# Swaps in an antibody Fv against a DUF2288 domain-containing protein

The target is a DUF2288 domain-containing protein from Gammaproteobacteria.

Target sequence: MNDTAAELRARLNAETGPISWPELERHFARGVVVHVAPELDLVEVAARMVEDDRDSISAWMDAGQLGPATDAQARDWQTRRPDFWAVVAAPWVVIQEKSAG

Starting Fv, with heavy (HC) and light (LC) chains each numbered sequentially: VH: QVQLVESGGGVVRPGRSLRLSCAASGFTFSDYRMNWVRQAPGKGLEWVAYILISDDFKYYRDSVKGRFTISRDDSKNTLYLQMNSLRTEDTAVYYCARIPDIFLAGPDDDKGMSVWGLGTTVTVSS VL: DIVMTQSPLSLSVTPGEPASISCRSSQSLLDLTGYNLLDWYLQKPGHSPQLLIYLASRRASGVPDRFSGSGSGTEYTLKISRVEAEDVGVYYCMQDFDIPFTFGQGTKLEIK

Backbone model:
Amino acid sequence: MNDTAAELRARLNAETGPISWPELERHFARGVVVHVAPELDLVEVAARMVEDDRDSISAWMDAGQLGPATDAQARDWQTRRPDFWAVVAAPWVVIQEKSAG
Amino acid sequence: QVQLVESGGGVVRPGRSLRLSCAASGFTFSDYRMNWVRQAPGKGLEWVAYILISDDFKYYRDSVKGRFTISRDDSKNTLYLQMNSLRTEDTAVYYCARIPDIFLAGPDDDKGMSVWGLGTTVTVSS
Amino acid sequence: DIVMTQSPLSLSVTPGEPASISCRSSQSLLDLTGYNLLDWYLQKPGHSPQLLIYLASRRASGVPDRFSGSGSGTEYTLKISRVEAEDVGVYYCMQDFDIPFTFGQGTKLEIK
Repeated sequence: MNDTAAELRARLNAETGPISWPELERHFARGVVVHVAPELDLVEVAARMVEDDRDSISAWMDAGQLGPATDAQARDWQTRRPDFWAVVAAPWVVIQEKSAG
Repeated sequence: QVQLVESGGGVVRPGRSLRLSCAASGFTFSDYRMNWVRQAPGKGLEWVAYILISDDFKYYRDSVKGRFTISRDDSKNTLYLQMNSLRTEDTAVYYCARIPDIFLAGPDDDKGMSVWGLGTTVTVSS
Repeated sequence: DIVMTQSPLSLSVTPGEPASISCRSSQSLLDLTGYNLLDWYLQKPGHSPQLLIYLASRRASGVPDRFSGSGSGTEYTLKISRVEAEDVGVYYCMQDFDIPFTFGQGTKLEIK
């Protein structure tokens, strides 16, 4: 299915949902978790990943704003148990910590 | 070319310890997650333990948790399984197997346990 | 624990004929990412296991195209279109959806 750019973002926003660390850990163990820095828009990042926008993805990775979840991050999450937003951009589970609400 | 070779098996009495080694060659060991899988005589395959590309996250089947410790030394291209408080039900051939890390391993790598060792036999008997 | 149930547990096949092995899981193996986390392994007599199929349907490197995997959710099938003498051994399905990872009990394939 080929969405317009707006349709893709609307679909990804609708597919974005909460995930807890115990469930996220299963995906982390498979190596498919990608974290998004709090200053970025999770849905926009996921959309650019689906669009295969290599320039945007590379720029965010070079800036440390996007990348595979590290062991250090996972240790922190195991301890703090923050809440996450998650959306899929296959094969990746793309996550961002929720803001305190 | 790509090879995993286990060693350290043997015959021991219950309650004793063994340390298994799995020597890797022909590939970049640090790009791979690792499993130990065992097979009791005449029985099927049973997963034992799993370690990520670092040694910070390790997973075990319940029956070995607290007794077995999986570890890796990437500088020696070697995976280990420290087996303490051995029981007769731990008797098996032990295999190590690699799984590519999706981010680090090459695009041609199969995404399952694509390479297995030859196995090392552990016998725990009175 | 996710229970993996294989059928048949034993299969005797004339060379050149097809074979089919089923694997059922006690819960869906369809992951959030859209992949079915089910592998097939073959253990030939006296040998270590070898990977045949991963992610339910993808053939491992070097595996002949007479092997194919299919299925989704809780039902999976391994097919061999024309069995050869070298295909003798025990076939295992395995899930890596959740810890502990679990295998089916195995299906022994013999040549008639």

Nothing here has been measured: all structures and effects on binding are a model's predictions.

## LC D31N

If LC D31N goes into the binder, is the complex with the target more or less stable?

Prediction: Far less stable.

In the starting design, LC Asp31 in CDR-L1 forms a salt bridge with target Arg30. Asparagine has nearly the same shape but no charge, and with it the model cannot place the binder on the target reliably. Such a large effect from so small a change suggests that the negative charge helps anchor this loop. The starting design remains the current lead.

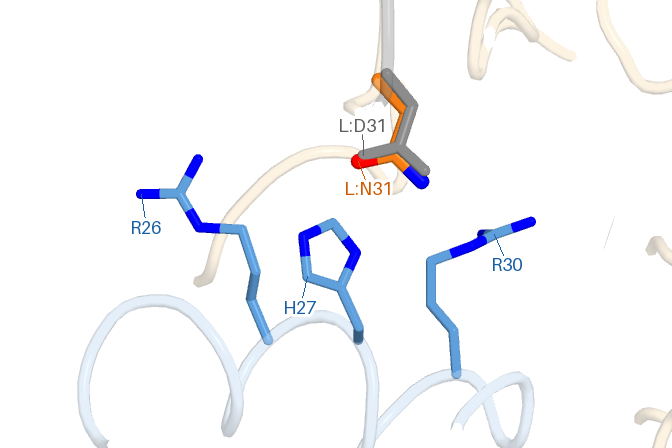
LC D31N, with the old side chain in gray, the new one in orange, and target Arg26, His27 and Arg30 in blue. Throughout, dashed lines are the polar contacts of just the one model drawn; the text follows the consensus of the predictions, so the two can differ.

## HC D56Y

I need a binder at least as good as the current lead. Does the HC D56Y variant clear that bar?

Prediction: Yes, and surpasses it.

HC Asp56 in CDR-H2 has mixed surroundings: it forms a salt bridge with target Arg75 but also presses against target Asp71, another negative charge. Tyrosine gives up the salt bridge, removes the repulsion and rests against Arg75, as aromatic rings often do with arginine. The trade appears to be worthwhile, although this swap cannot separate the relief of repulsion from the new packing. HC D56Y is carried forward.

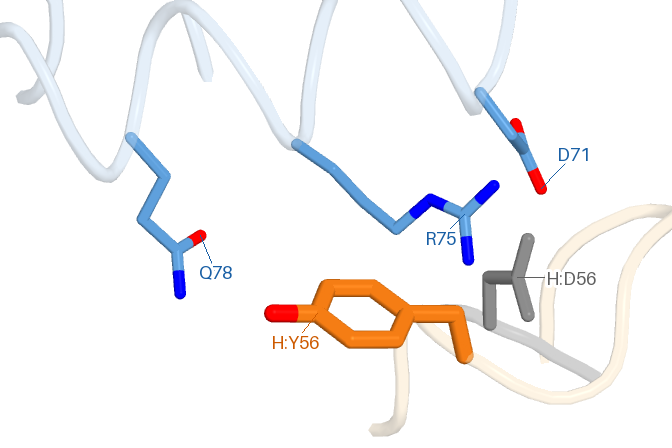
HC D56Y beside target Asp71, Arg75 and Gln78.

## HC D108G

Does HC D108G make this a better binder?

Prediction: No, it is much the same.

HC Asp108 lies in CDR-H3 but makes no lasting contact with the target, and neither does the glycine that replaces it. Losing a charge and loosening the backbone seem to matter little here, probably because the position is outside the contact surface. The swap is not kept.

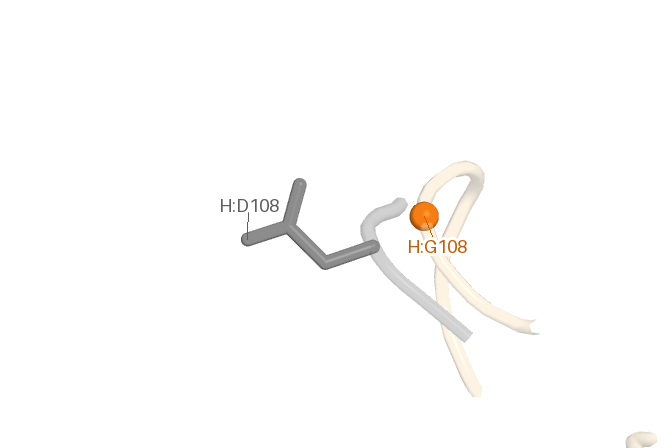
HC D108G, with no target residue near enough to be drawn.

## LC D31L

After LC D31L, does the binder attach to the target better than before?

Prediction: No, it attaches far less well.

In the current lead, LC Asp31 forms salt bridges with both Arg26 and Arg30 of the target. Leucine offers these arginines only hydrocarbon, and no dependable binding arrangement emerges. A polar and a nonpolar replacement have now both fared badly, which points to what they share: the loss of the carboxylate. The aspartate stays.

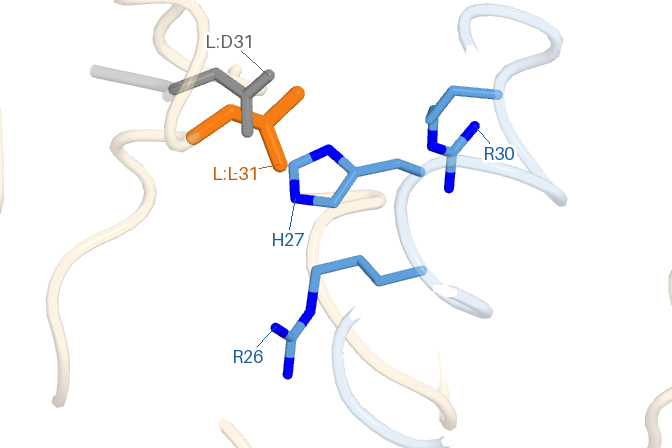
LC D31L near target Arg26, His27 and Arg30.

## HC F57Y

Would HC F57Y make the complex more or less stable?

Prediction: Less stable.

HC Phe57 in CDR-H2 nestles among target Phe28, Asp71, Ala74 and Arg75. Tyrosine keeps those contacts and adds a hydrogen bond to the backbone of Arg75, so the contacts alone do not explain the decline. One possibility is that fitting the hydroxyl in and stripping it of water costs more than the bond returns. The current lead keeps its phenylalanine.

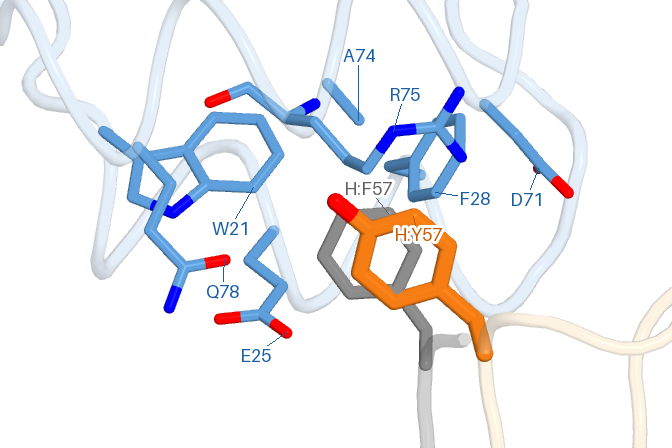
HC F57Y among target residues including Phe28, Asp71, Ala74 and Arg75.

## LC F97G

Is the LC F97G variant at least as good a binder as the current lead?

Prediction: Yes, it roughly matches it.

LC Phe97 in CDR-L3 lies against target Arg26 and hydrogen bonds to it through its own backbone. Glycine only grazes that arginine. Losing both the ring and the bond at no clear cost suggests that this contact contributes little overall. With nothing gained, the current lead is unchanged.

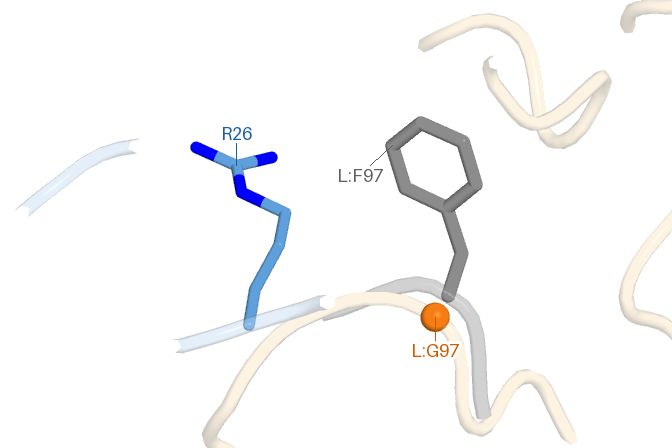
LC F97G next to target Arg26.

## HC Y50R

Is the binder any better with HC Y50R?

Prediction: No, it is worse.

HC Tyr50 in CDR-H2 sits against target Ala29 and hydrogen bonds to its backbone. Arginine can also donate hydrogen bonds, yet here it finds no stable partner on the target. The rigid ring probably holds the hydroxyl in place while covering the small alanine, a job that suits a flexible, charged chain poorly. The tyrosine stays.

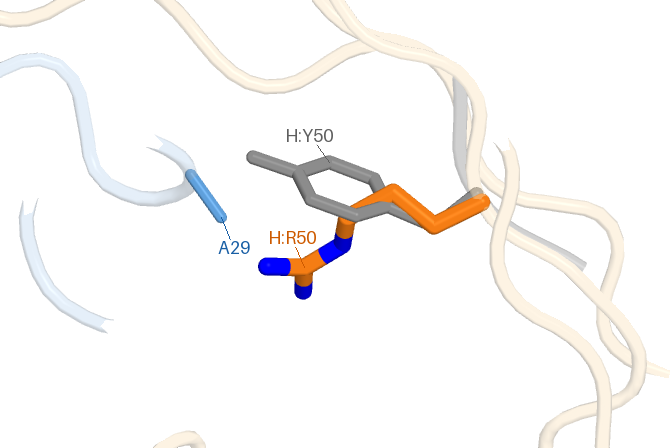
HC Y50R next to target Ala29.

## HC I53K

Once HC I53K is made, does the binder hold on to the target better?

Prediction: Yes, it holds on better.

HC Ile53 in CDR-H2 has no persistent contact with the target, whereas lysine just brushes target Asp71. Elsewhere, LC Asp31 loses its salt bridge to target Arg26 but keeps the one to Arg30.

So light a touch does not fully explain the gain. A positive charge near Asp71 may attract it without forming a salt bridge, and lysine may suit a position facing water better than isoleucine does. HC I53K is carried forward, so the current lead now has HC D56Y + HC I53K.

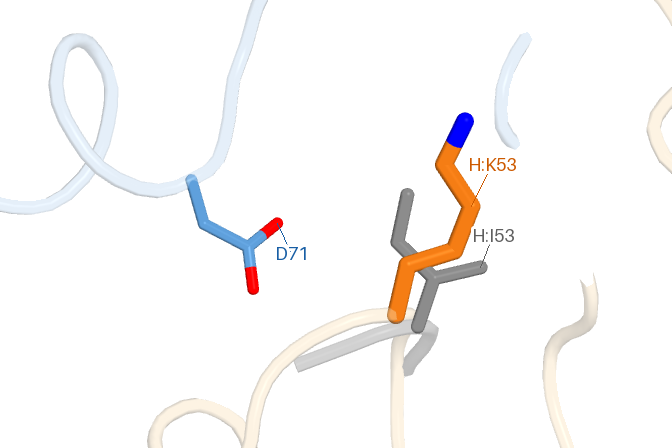
HC I53K near target Asp71.

## HC I102E

With HC I102E in the binder, does the complex gain or lose stability?

Prediction: It is about equally stable.

HC Ile102 in CDR-H3 leans on target Val32 and Trp92, and glutamate keeps both contacts. The salt bridge from LC Asp31 to target Arg26 also returns. Glutamate's methylene groups may supply enough nonpolar surface while its charged tip stays in water. The swap is tolerated but not adopted.

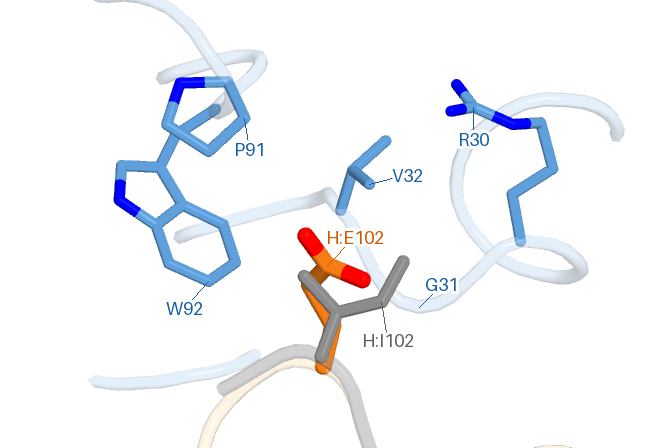
HC I102E with target Arg30, Gly31, Val32, Pro91 and Trp92.

## HC F57V

Does the HC F57V variant measure up to the current lead?

Prediction: No, it falls far short.

In the current lead, the ring of HC Phe57 reaches target Trp21, Phe28, Asp71, Ala74 and Arg75, bridging separate helical stretches. Valine retains only Phe28 and Asp71. It is still hydrophobic, so the loss suggests that this site also needs the reach and flat face of a ring. The swap is dropped.

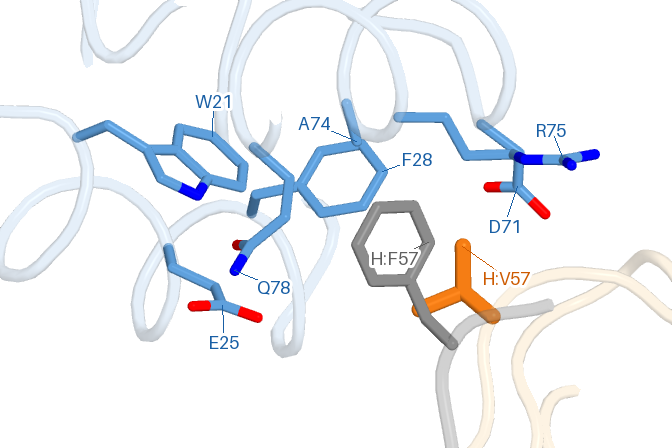
HC F57V among target residues including Trp21, Phe28, Asp71, Ala74 and Arg75.

## HC Y59L

Does HC Y59L improve the binder?

Prediction: No, it makes it much worse.

HC Tyr59 in CDR-H2 hydrogen bonds to target Glu25 and lies across Glu25 and Ala29. Leucine has no hydroxyl for that bond and makes only glancing contact with Ala29. Nearby, HC Phe57 loses its contact with target Asp71, so the tyrosine may also help seat its neighbour. LC Asp31 regains its bridge to target Arg26, evidently without making up the difference. HC Tyr59 stays.

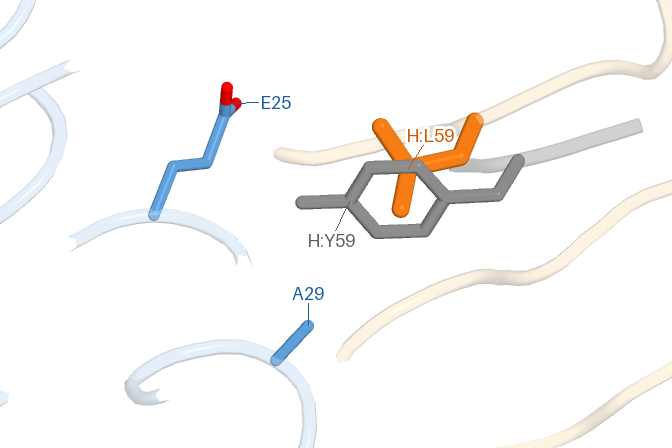
HC Y59L beside target Glu25 and Ala29.

## HC S54Y

Does the binder attach better after HC S54Y?

Prediction: No, it attaches less well.

In the current lead, HC Ser54 in CDR-H2 tucks against target Asp71 and hydrogen bonds to it through both side chain and backbone. Tyrosine still touches Asp71 but makes neither bond. Its hydroxyl sits much farther from the backbone, so it probably cannot reproduce serine's close grip on the carboxylate. The serine is retained.

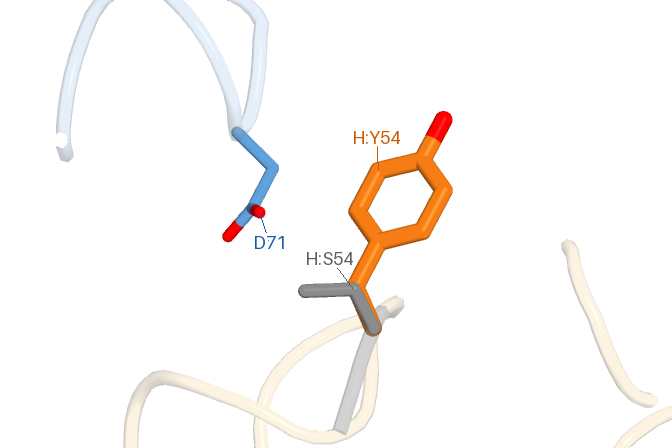
HC S54Y next to target Asp71.

## HC L52K

If the binder carries HC L52K, is the complex more or less stable?

Prediction: Much less stable.

HC Leu52 in CDR-H2 covers a nonpolar patch formed by target Phe28 and Ala29. Lysine keeps both contacts and adds a hydrogen bond to the backbone of Phe28, while LC Asp31 again bridges to target Arg26. Nothing in these contacts accounts for the drop. A likely cause is the cost of partly burying a charge with no salt bridge to offset it. The current lead stands.

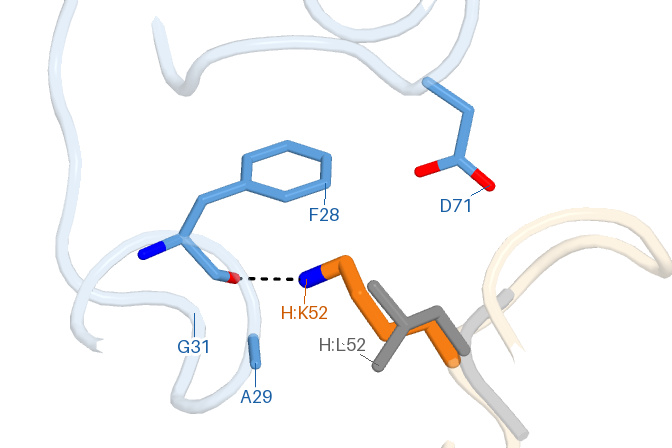
HC L52K with target Phe28, Ala29, Gly31 and Asp71.

## HC F57K

The bar is the current lead. Does the HC F57K variant clear it?

Prediction: No, it misses by a wide margin.

Lysine abandons all the packing of HC Phe57 and instead forms a salt bridge with target Glu25. HC Tyr59 loses its hydrogen bond to that glutamate, perhaps through competition. HC Tyr56 picks up contacts with target Asp71 and Ala74, and LC Asp31 regains target Arg26, but these gains apparently cannot replace the ring. Taken with the tyrosine and valine variants, this suggests a site suited to a large, wholly nonpolar side chain. The phenylalanine stays.

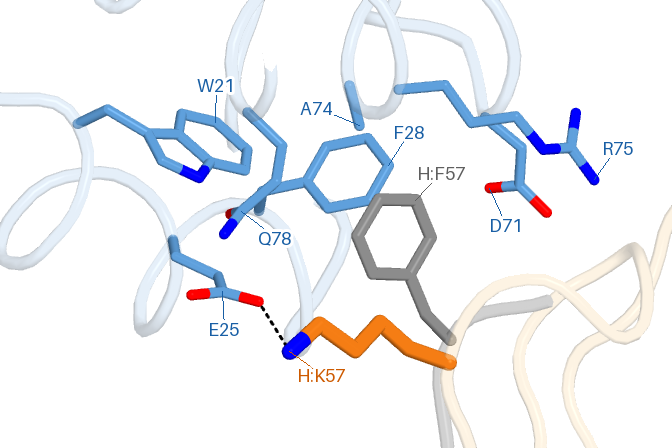
HC F57K among target residues including Trp21, Glu25, Phe28, Asp71 and Arg75.

## HC L52M

Does HC L52M make for a better binder?

Prediction: No, a worse one.

Methionine meets target Phe28 and Ala29 just as HC Leu52 does, so the contacts leave the difference unexplained. Leucine's compact, branched shape may fit better than a longer chain that must give up flexibility on binding. The predicted loss is smaller than with lysine, consistent with a preference for nonpolar residues here. The leucine is kept.

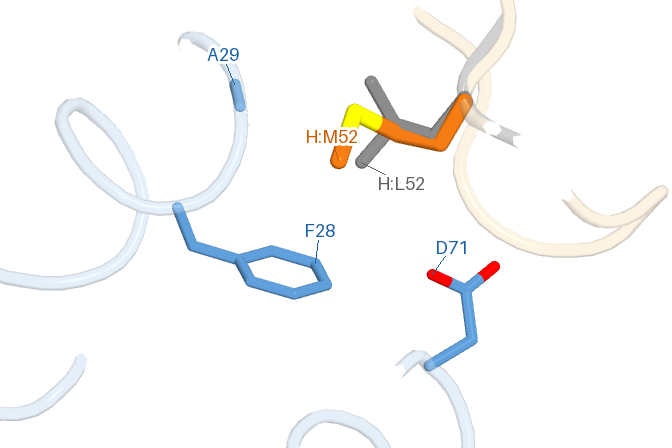
HC L52M with target Phe28, Ala29 and Asp71.

## The resulting design

The best design overall is HC D56Y + HC I53K. It is predicted to bind better than the starting Fv, with moderate confidence in the modelled interface.

Final sequence: VH: QVQLVESGGGVVRPGRSLRLSCAASGFTFSDYRMNWVRQAPGKGLEWVAYILKSDYFKYYRDSVKGRFTISRDDSKNTLYLQMNSLRTEDTAVYYCARIPDIFLAGPDDDKGMSVWGLGTTVTVSS VL: DIVMTQSPLSLSVTPGEPASISCRSSQSLLDLTGYNLLDWYLQKPGHSPQLLIYLASRRASGVPDRFSGSGSGTEYTLKISRVEAEDVGVYYCMQDFDIPFTFGQGTKLEIK

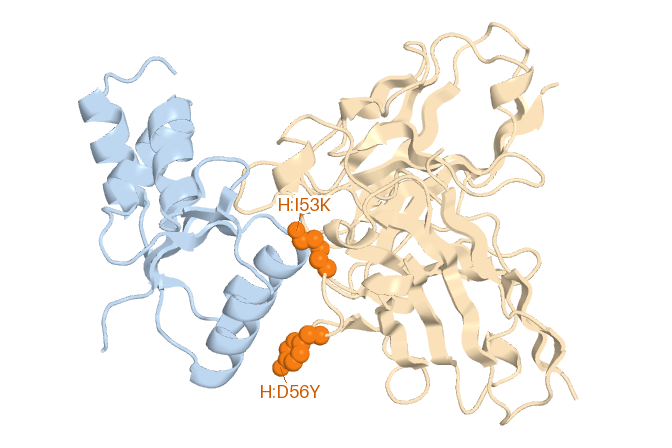
The whole final complex, with the target in pale blue, the binder in pale orange, and the side chains from HC D56Y + HC I53K as orange spheres.

## What this target wants from a binder

The predictions favor an interface carried by CDR-H2, with a charged anchor in CDR-L1. In CDR-H2, they prefer the plain aromatic ring of HC Phe57 between the target's helices and the branched, nonpolar HC Leu52 over target Phe28 and Ala29. Around these sit well-placed hydroxyls: HC Tyr50 for the backbone of target Ala29, HC Tyr59 for target Glu25, and the small HC Ser54 for target Asp71. In CDR-L1, they favor the negative charge of LC Asp31 facing target Arg30; its extra bridge to Arg26 comes and goes without tracking the outcome.

The predicted gains lie near target Asp71, where a neutral tyrosine at HC 56 and a lysine at HC 53 each shift the binder's charge in the positive direction. HC 102, HC 108 and LC 97 each tolerate the swap tried. Other contacts, such as HC Phe103 against target Met61, Pro68 and Trp92, remain untested.

The predictions argue against neutralizing LC 31, shrinking HC 57, enlarging HC 54, replacing HC Tyr59 with an aliphatic residue, or putting a positive charge at HC 50, 52 or 57. They also discourage accepting a polar group in the nonpolar core for the sake of an extra hydrogen bond or salt bridge.